Q: What are we starting from, and how does the binder sit?
The target, a bacterial DUF2237 domain-containing protein: MMTAYRAVRTLLALYLKAAPVMAKNVLGTDLQDCSQDPLTGFFRDGCCHTGAEDVGLHIVCSQVTAEFLEFSKSVGNDLSTPHPEFGFPGLKPGNRWCLCALRWKEAFEAGVAPSVVLEATHISTLEFIDLEDLQEHAVDG
The starting 74-residue minibinder: MKELLNKLLELMRAARRDPSYKKVIEEYLESIEDEKIREKLIKIYNFYEYQKKNPGGDSPPGPVFLAYIKEVLQ

A model of the two together, with the target as the first chain:
Amino acid sequence: MMTAYRAVRTLLALYLKAAPVMAKNVLGTDLQDCSQDPLTGFFRDGCCHTGAEDVGLHIVCSQVTAEFLEFSKSVGNDLSTPHPEFGFPGLKPGNRWCLCALRWKEAFEAGVAPSVVLEATHISTLEFIDLEDLQEHAVDG
Amino acid sequence: MKELLNKLLELMRAARRDPSYKKVIEEYLESIEDEKIREKLIKIYNFYEYQKKNPGGDSPPGPVFLAYIKEVLQ
């Protein structure tokens, strides 16, 4: 009994020390950076990680197209116009950006979703969008 | 304070998916007995809702929102 208790305590201690908690992507591996130029992410650190204050859930690393940007503007989410006062650079086709999950889903339902960088897309995206749908839009294909 | 803010933030996330949660947010804010805490959380909610109407997307940039929360709560 005491040997089993000590073993459980040791395993718990090793678990807590084994690695820092790393955010995971939709593939179950470590979340990769999305883009440093433009500098994206809710925290503006290039990564689509999230936190309690990220109400919009900026978790989908998307490679935007002209078609998506035009659609996004038409539905009230203008991502093309720069706003340096907010540190928002304005996006151009080919840029990678951490999109709000529901905005990616909106575009997907409209048939104009941008490509997705799966390794840079936060695992919580799967609460809103099926992995199969994300994989169909993966940048590598 | 942190727990009350986190509940507000959780309700705000729900409201993005289901607009009926806006009434739940209003009722939650009215239910807070401490007037100083209630006023601070109302400011945070109103700031977020105002920024949704501005260009650059439907939410404030994260650093702007984080700085505002920090300012209000000090």

A: All structures and binding effects here come from computation, not measurement. The binder's helix 1 lies along the target's A52 to L57 loop and reaches its F128. Helix 3 and the following loop meet target H83, F86 and R103, while helix 4 rests against target F42, F43, R44 and E53. This design is our first template.

Q: What does M12Y do in helix 1?

A: The candidate is predicted to bind far worse. Methionine rests on target V55, and with tyrosine no reliable pose emerges. A rigid ring may not fit where the flexible chain does.

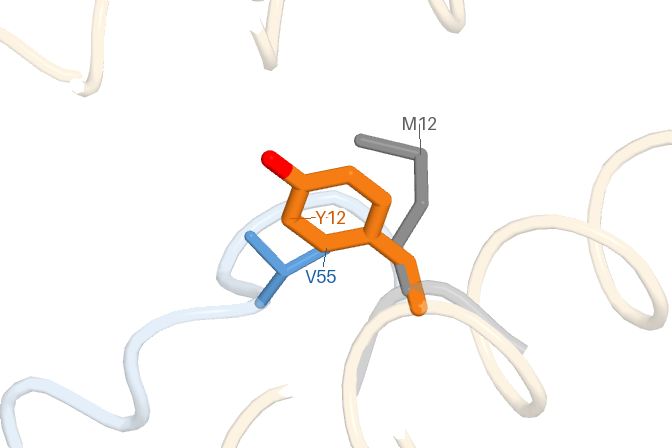
M12Y beside target V55, with the old side chain gray, the new one orange and target residues blue. Throughout, dashed lines are the polar contacts of just the one model drawn; the text follows the consensus of the predictions, so the two can differ.

Q: And F65I, in helix 4?

A: It is predicted to diminish binding. Phenylalanine grazes target E53 and V55, whereas isoleucine leans on target F42. Binder Y48 gains a hydrogen bond, but binder R16 loses its packing and D58 its salt bridge to target R103, which may outweigh the gains.

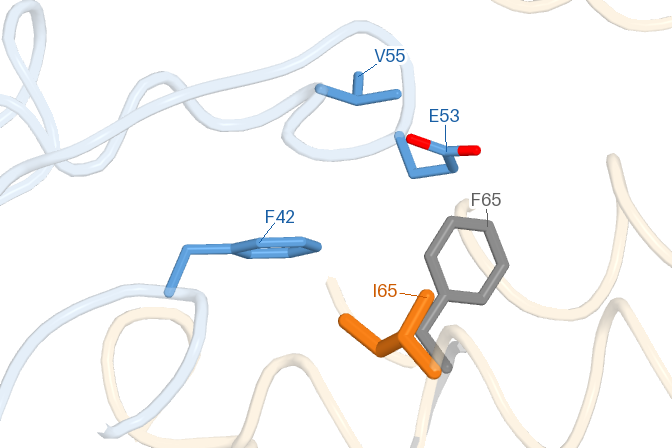
F65I with target F42, E53 and V55.

Q: What about D58P with P61V, in the loop?

A: Together they are predicted to diminish binding sharply. D58 pairs with target R103 and P61 touches target F86, but the candidate has no dependable pose. Relocating a proline could reshape the loop, though neither substitution can be blamed alone.

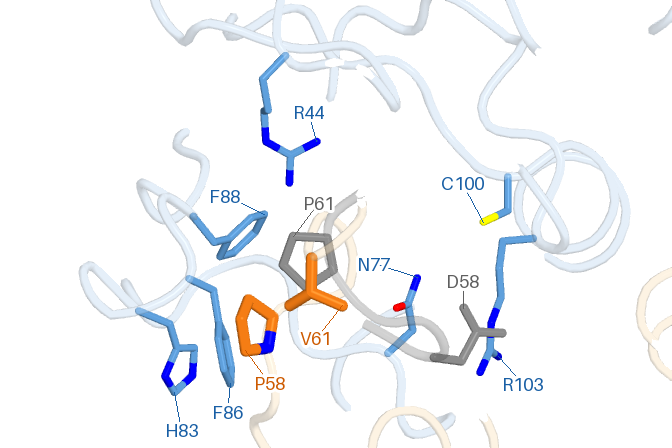
D58P and P61V overlaid on the template's pose, near target R44, F86 and R103.

Q: How does L66K fare in helix 4?

A: This candidate is predicted to bind much worse. Leucine nestles against target F42, F43 and E53, while lysine leaves the placement uncertain. A charge probably suits those aromatic rings poorly, even with a glutamate nearby.

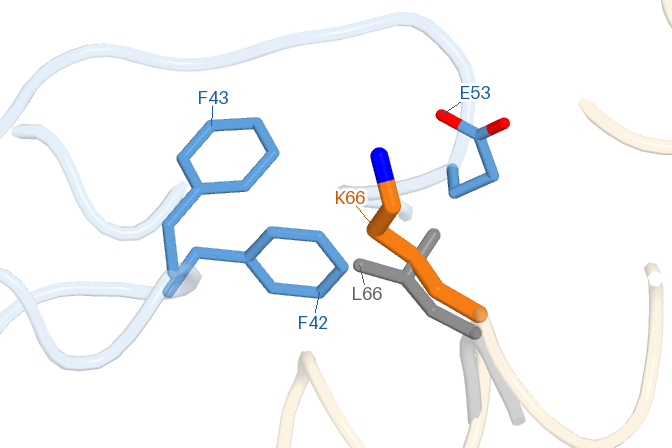
L66K with target F42, F43 and E53.

Q: And R13M with R17V, in helix 1?

A: The pair is predicted to bind worse. R13 hydrogen-bonds to the backbone of target A52 and touches target V55 and L57; methionine keeps only L57. Valine merely brushes target L102 and F128, the ring R17 lies against. The lost hydrogen bond may matter, but the effects are not separated.

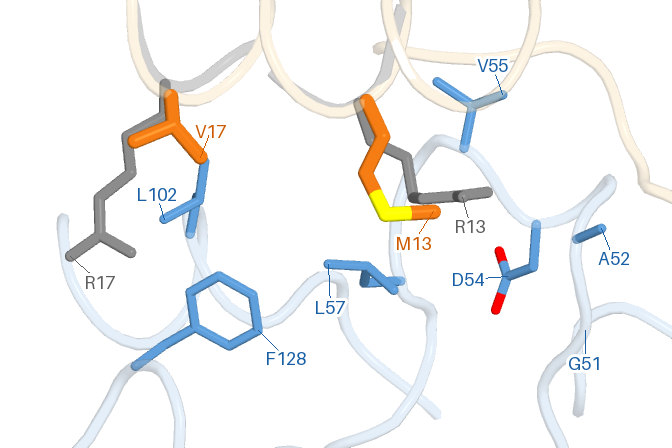
R13M and R17V near target A52, V55, L57 and F128.

Q: What happens with P63Y, early in helix 4?

A: It is predicted to diminish binding greatly. Both residues touch target R44. The binder's loop gains contacts, but R13 loses its hydrogen bond and I69 leaves target E53. Proline may help set the start of this helix, although the contacts hardly explain so large a drop.

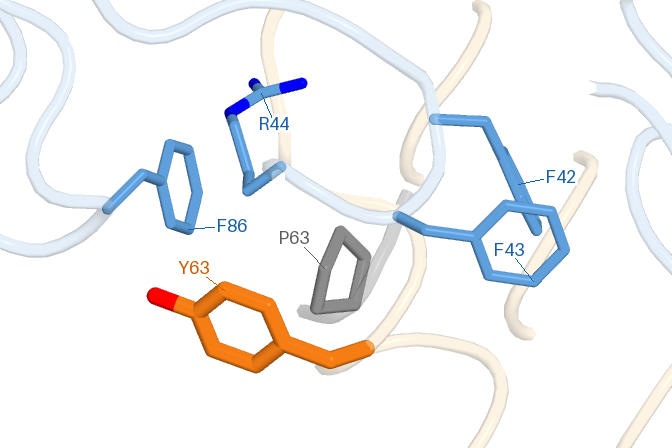
P63Y with target F42, F43, R44 and F86.

Q: And P55Y, at the end of helix 3?

A: This substitution is predicted to boost binding. Proline reaches only target H83, while tyrosine also meets target F86, plausibly a good partner for its ring. The backbones of binder G56 and G57 gain hydrogen bonds to target R103 and H58, though the D58 salt bridge goes. The candidate becomes the template.

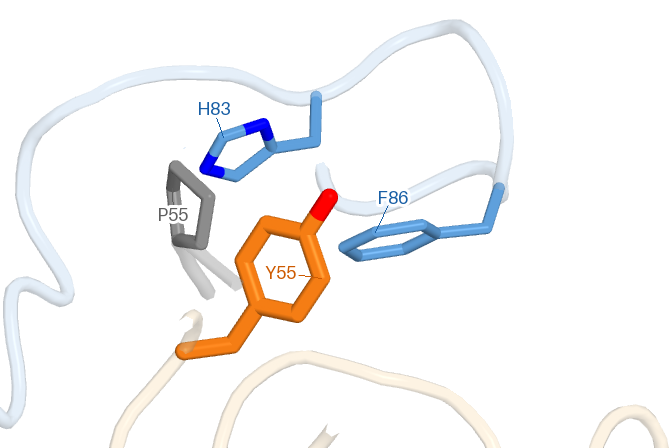
P55Y with target H83 and F86.

Q: What does G62E do at the start of helix 4?

A: With it, the binder is predicted to bind far worse. Glycine forms a backbone-to-backbone hydrogen bond with target F42. Glutamate touches F42 and bonds to target H58, but the backbone bond disappears, as does binder S59's bond to target R44. That close approach probably leaves little room for a side chain.

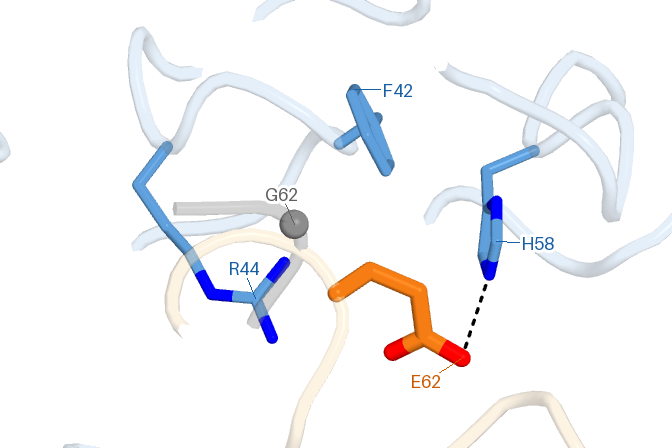
G62E with target F42, R44 and H58.

Q: How about R16V, in helix 1?

A: Predicted binding is essentially unchanged. Arginine touches target V55 and G56 but sits near the like-charged target R103. Valine contacts target V55 and L102; binder R17 gains a salt bridge to target E127, while R13 leaves target L57. These shifts may cancel, and the template keeps R16.

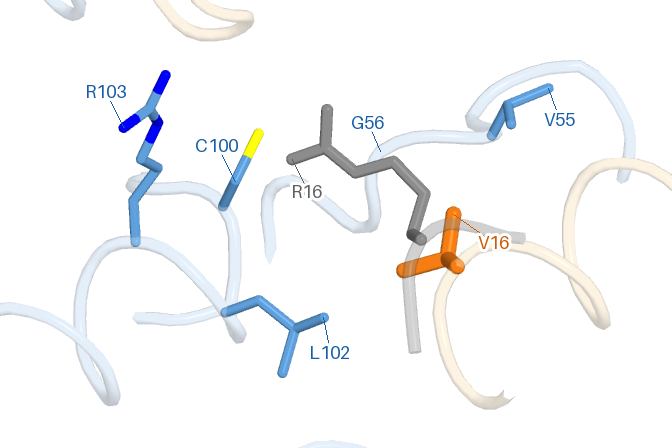
R16V near target V55, G56, L102 and R103.

Q: And F65H, in helix 4?

A: The candidate is predicted to bind better. Histidine only skims target F42, in place of phenylalanine's faint contacts with target E53 and V55. Binder Y48 gains a hydrogen bond to E53's backbone, and K52 replaces R16 near target R103. F65I gives that same bond, so it cannot be the whole explanation; a small polar ring may simply suit this edge. The template takes H65.

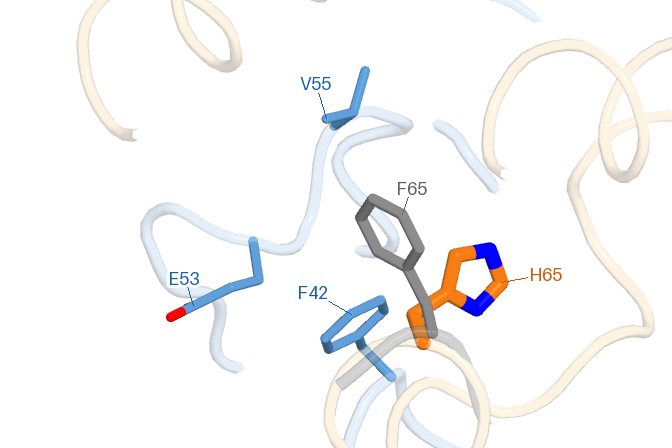
F65H with target F42, E53 and V55.

Q: What about K52Q in helix 3 with V64L in helix 4?

A: The combination is predicted to boost binding. Neutral glutamine removes a positive charge beside target R103, and the longer leucine settles onto target F86, which valine scarcely reaches. Either or both could be responsible, and both enter the template.

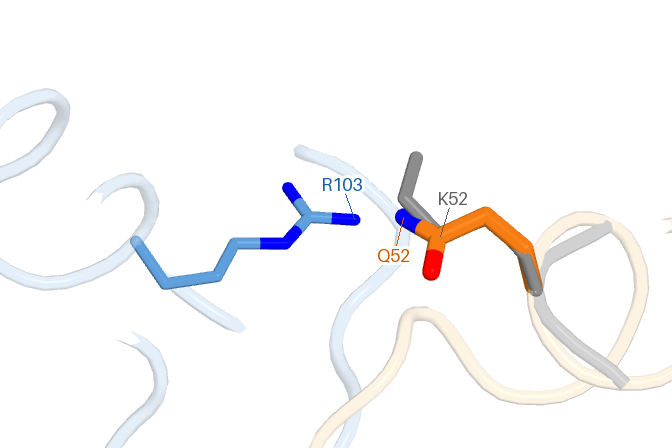
K52Q beside target R103.

Q: What does R17D do in helix 1?

A: It is predicted to bind about as well as the template. Aspartate gives up arginine's packing on target F128, only grazing it and target L102, while binder R13 gains a hydrogen bond to target G51's backbone. The F128 contact seems dispensable. The template stays.

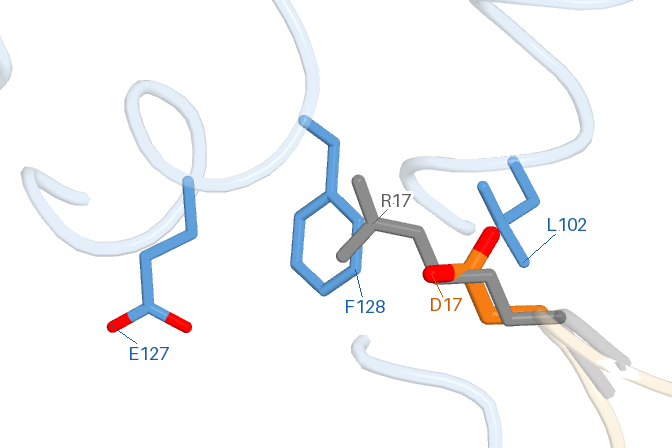
R17D with target L102, E127 and F128.

Q: And R17M?

A: Predicted binding holds roughly level. Methionine lies against target F128 as arginine does. Positive, negative and neutral residues fare alike here, suggesting that position 13 drives the R13M/R17V loss, though that remains unproven. R17 stays.

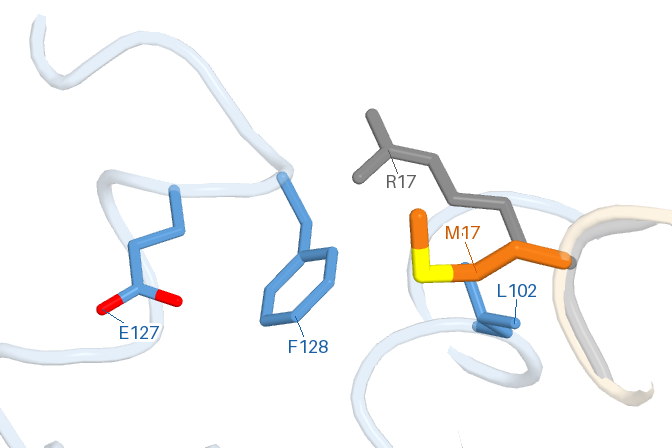
R17M with target L102, E127 and F128.

Q: How does L66P fare in helix 4?

A: Proline is predicted to diminish binding severely. Leucine now contacts target F43 and E53, and without it there is no trustworthy pose. Proline likely distorts the helix and, like lysine, fails to replace leucine's hydrophobic packing.

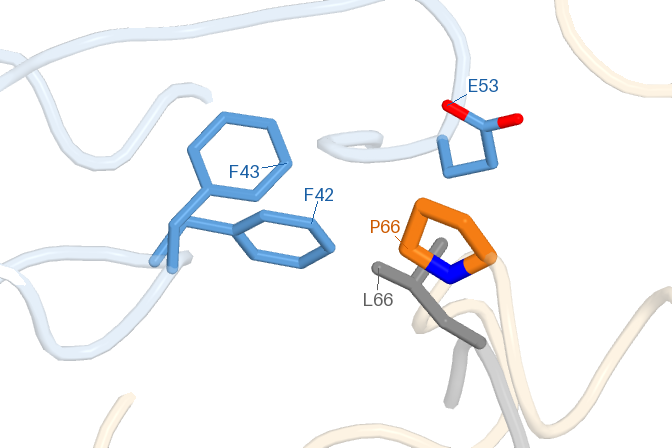
L66P overlaid on the template's pose, with target F42, F43 and E53.

Q: What about Y55N, in helix 3?

A: That candidate is predicted to bind worse. Asparagine keeps tyrosine's contact with target F86 but loses target H83, and binder I69 slips off target E53. Like proline, it seems too small to span both rings. Y55 stays.

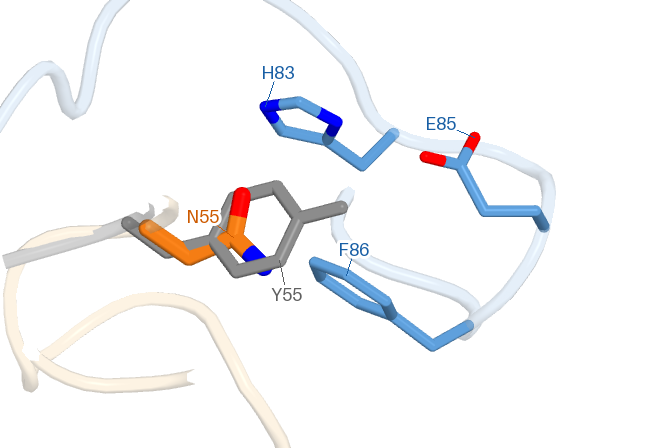
Y55N with target H83, E85 and F86.

Q: And P61R, in the loop?

A: The substitution is predicted to diminish binding. Arginine retains proline's contacts with target R44 and F86 and adds a hydrogen bond to F86's backbone. The contacts do not explain the decline; a looser loop or repulsion from R44 might. The template keeps P61.

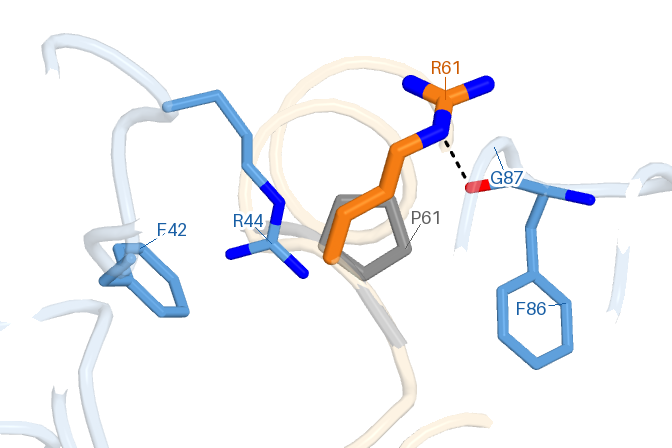
P61R near target F42, R44, F86 and G87.

Q: Which design comes out best overall?

A: The template carrying K52Q, P55Y, V64L and F65H. It is predicted to bind far better than the starting design, with a confidently modelled interface.
Its sequence: MKELLNKLLELMRAARRDPSYKKVIEEYLESIEDEKIREKLIKIYNFYEYQQKNYGGDSPPGPLHLAYIKEVLQ

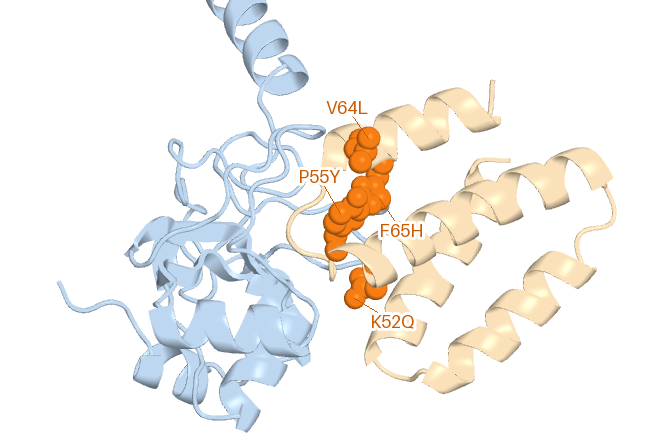
The final complex, target pale blue and binder pale orange, with side chains changed from the start as orange spheres.

Q: So what does this target want from a binder?

A: The predictions favor hydrophobic side chains on its ring-bearing loops: a large aromatic at binder position 55 across target H83 and F86, leucine at 66 against target F43, and possibly leucine at 64 on F86. They also favor keeping the binder's stretch from G56 to P63. There, G62 bonds to target F42's backbone between prolines 61 and 63, and D58 ends up hydrogen-bonded to target N77, W97 and C100.

In helix 1, they favor flexible M12 on target V55 and probably R13 bonding to target A52, while positions 16 and 17 tolerate change. At binder position 65, histidine is preferred to phenylalanine or isoleucine. The things to avoid are bulky rings at 12 or 63, glutamate at 62, lysine or proline at 66, arginine at 61, and perhaps a positive charge at 52 beside target R103.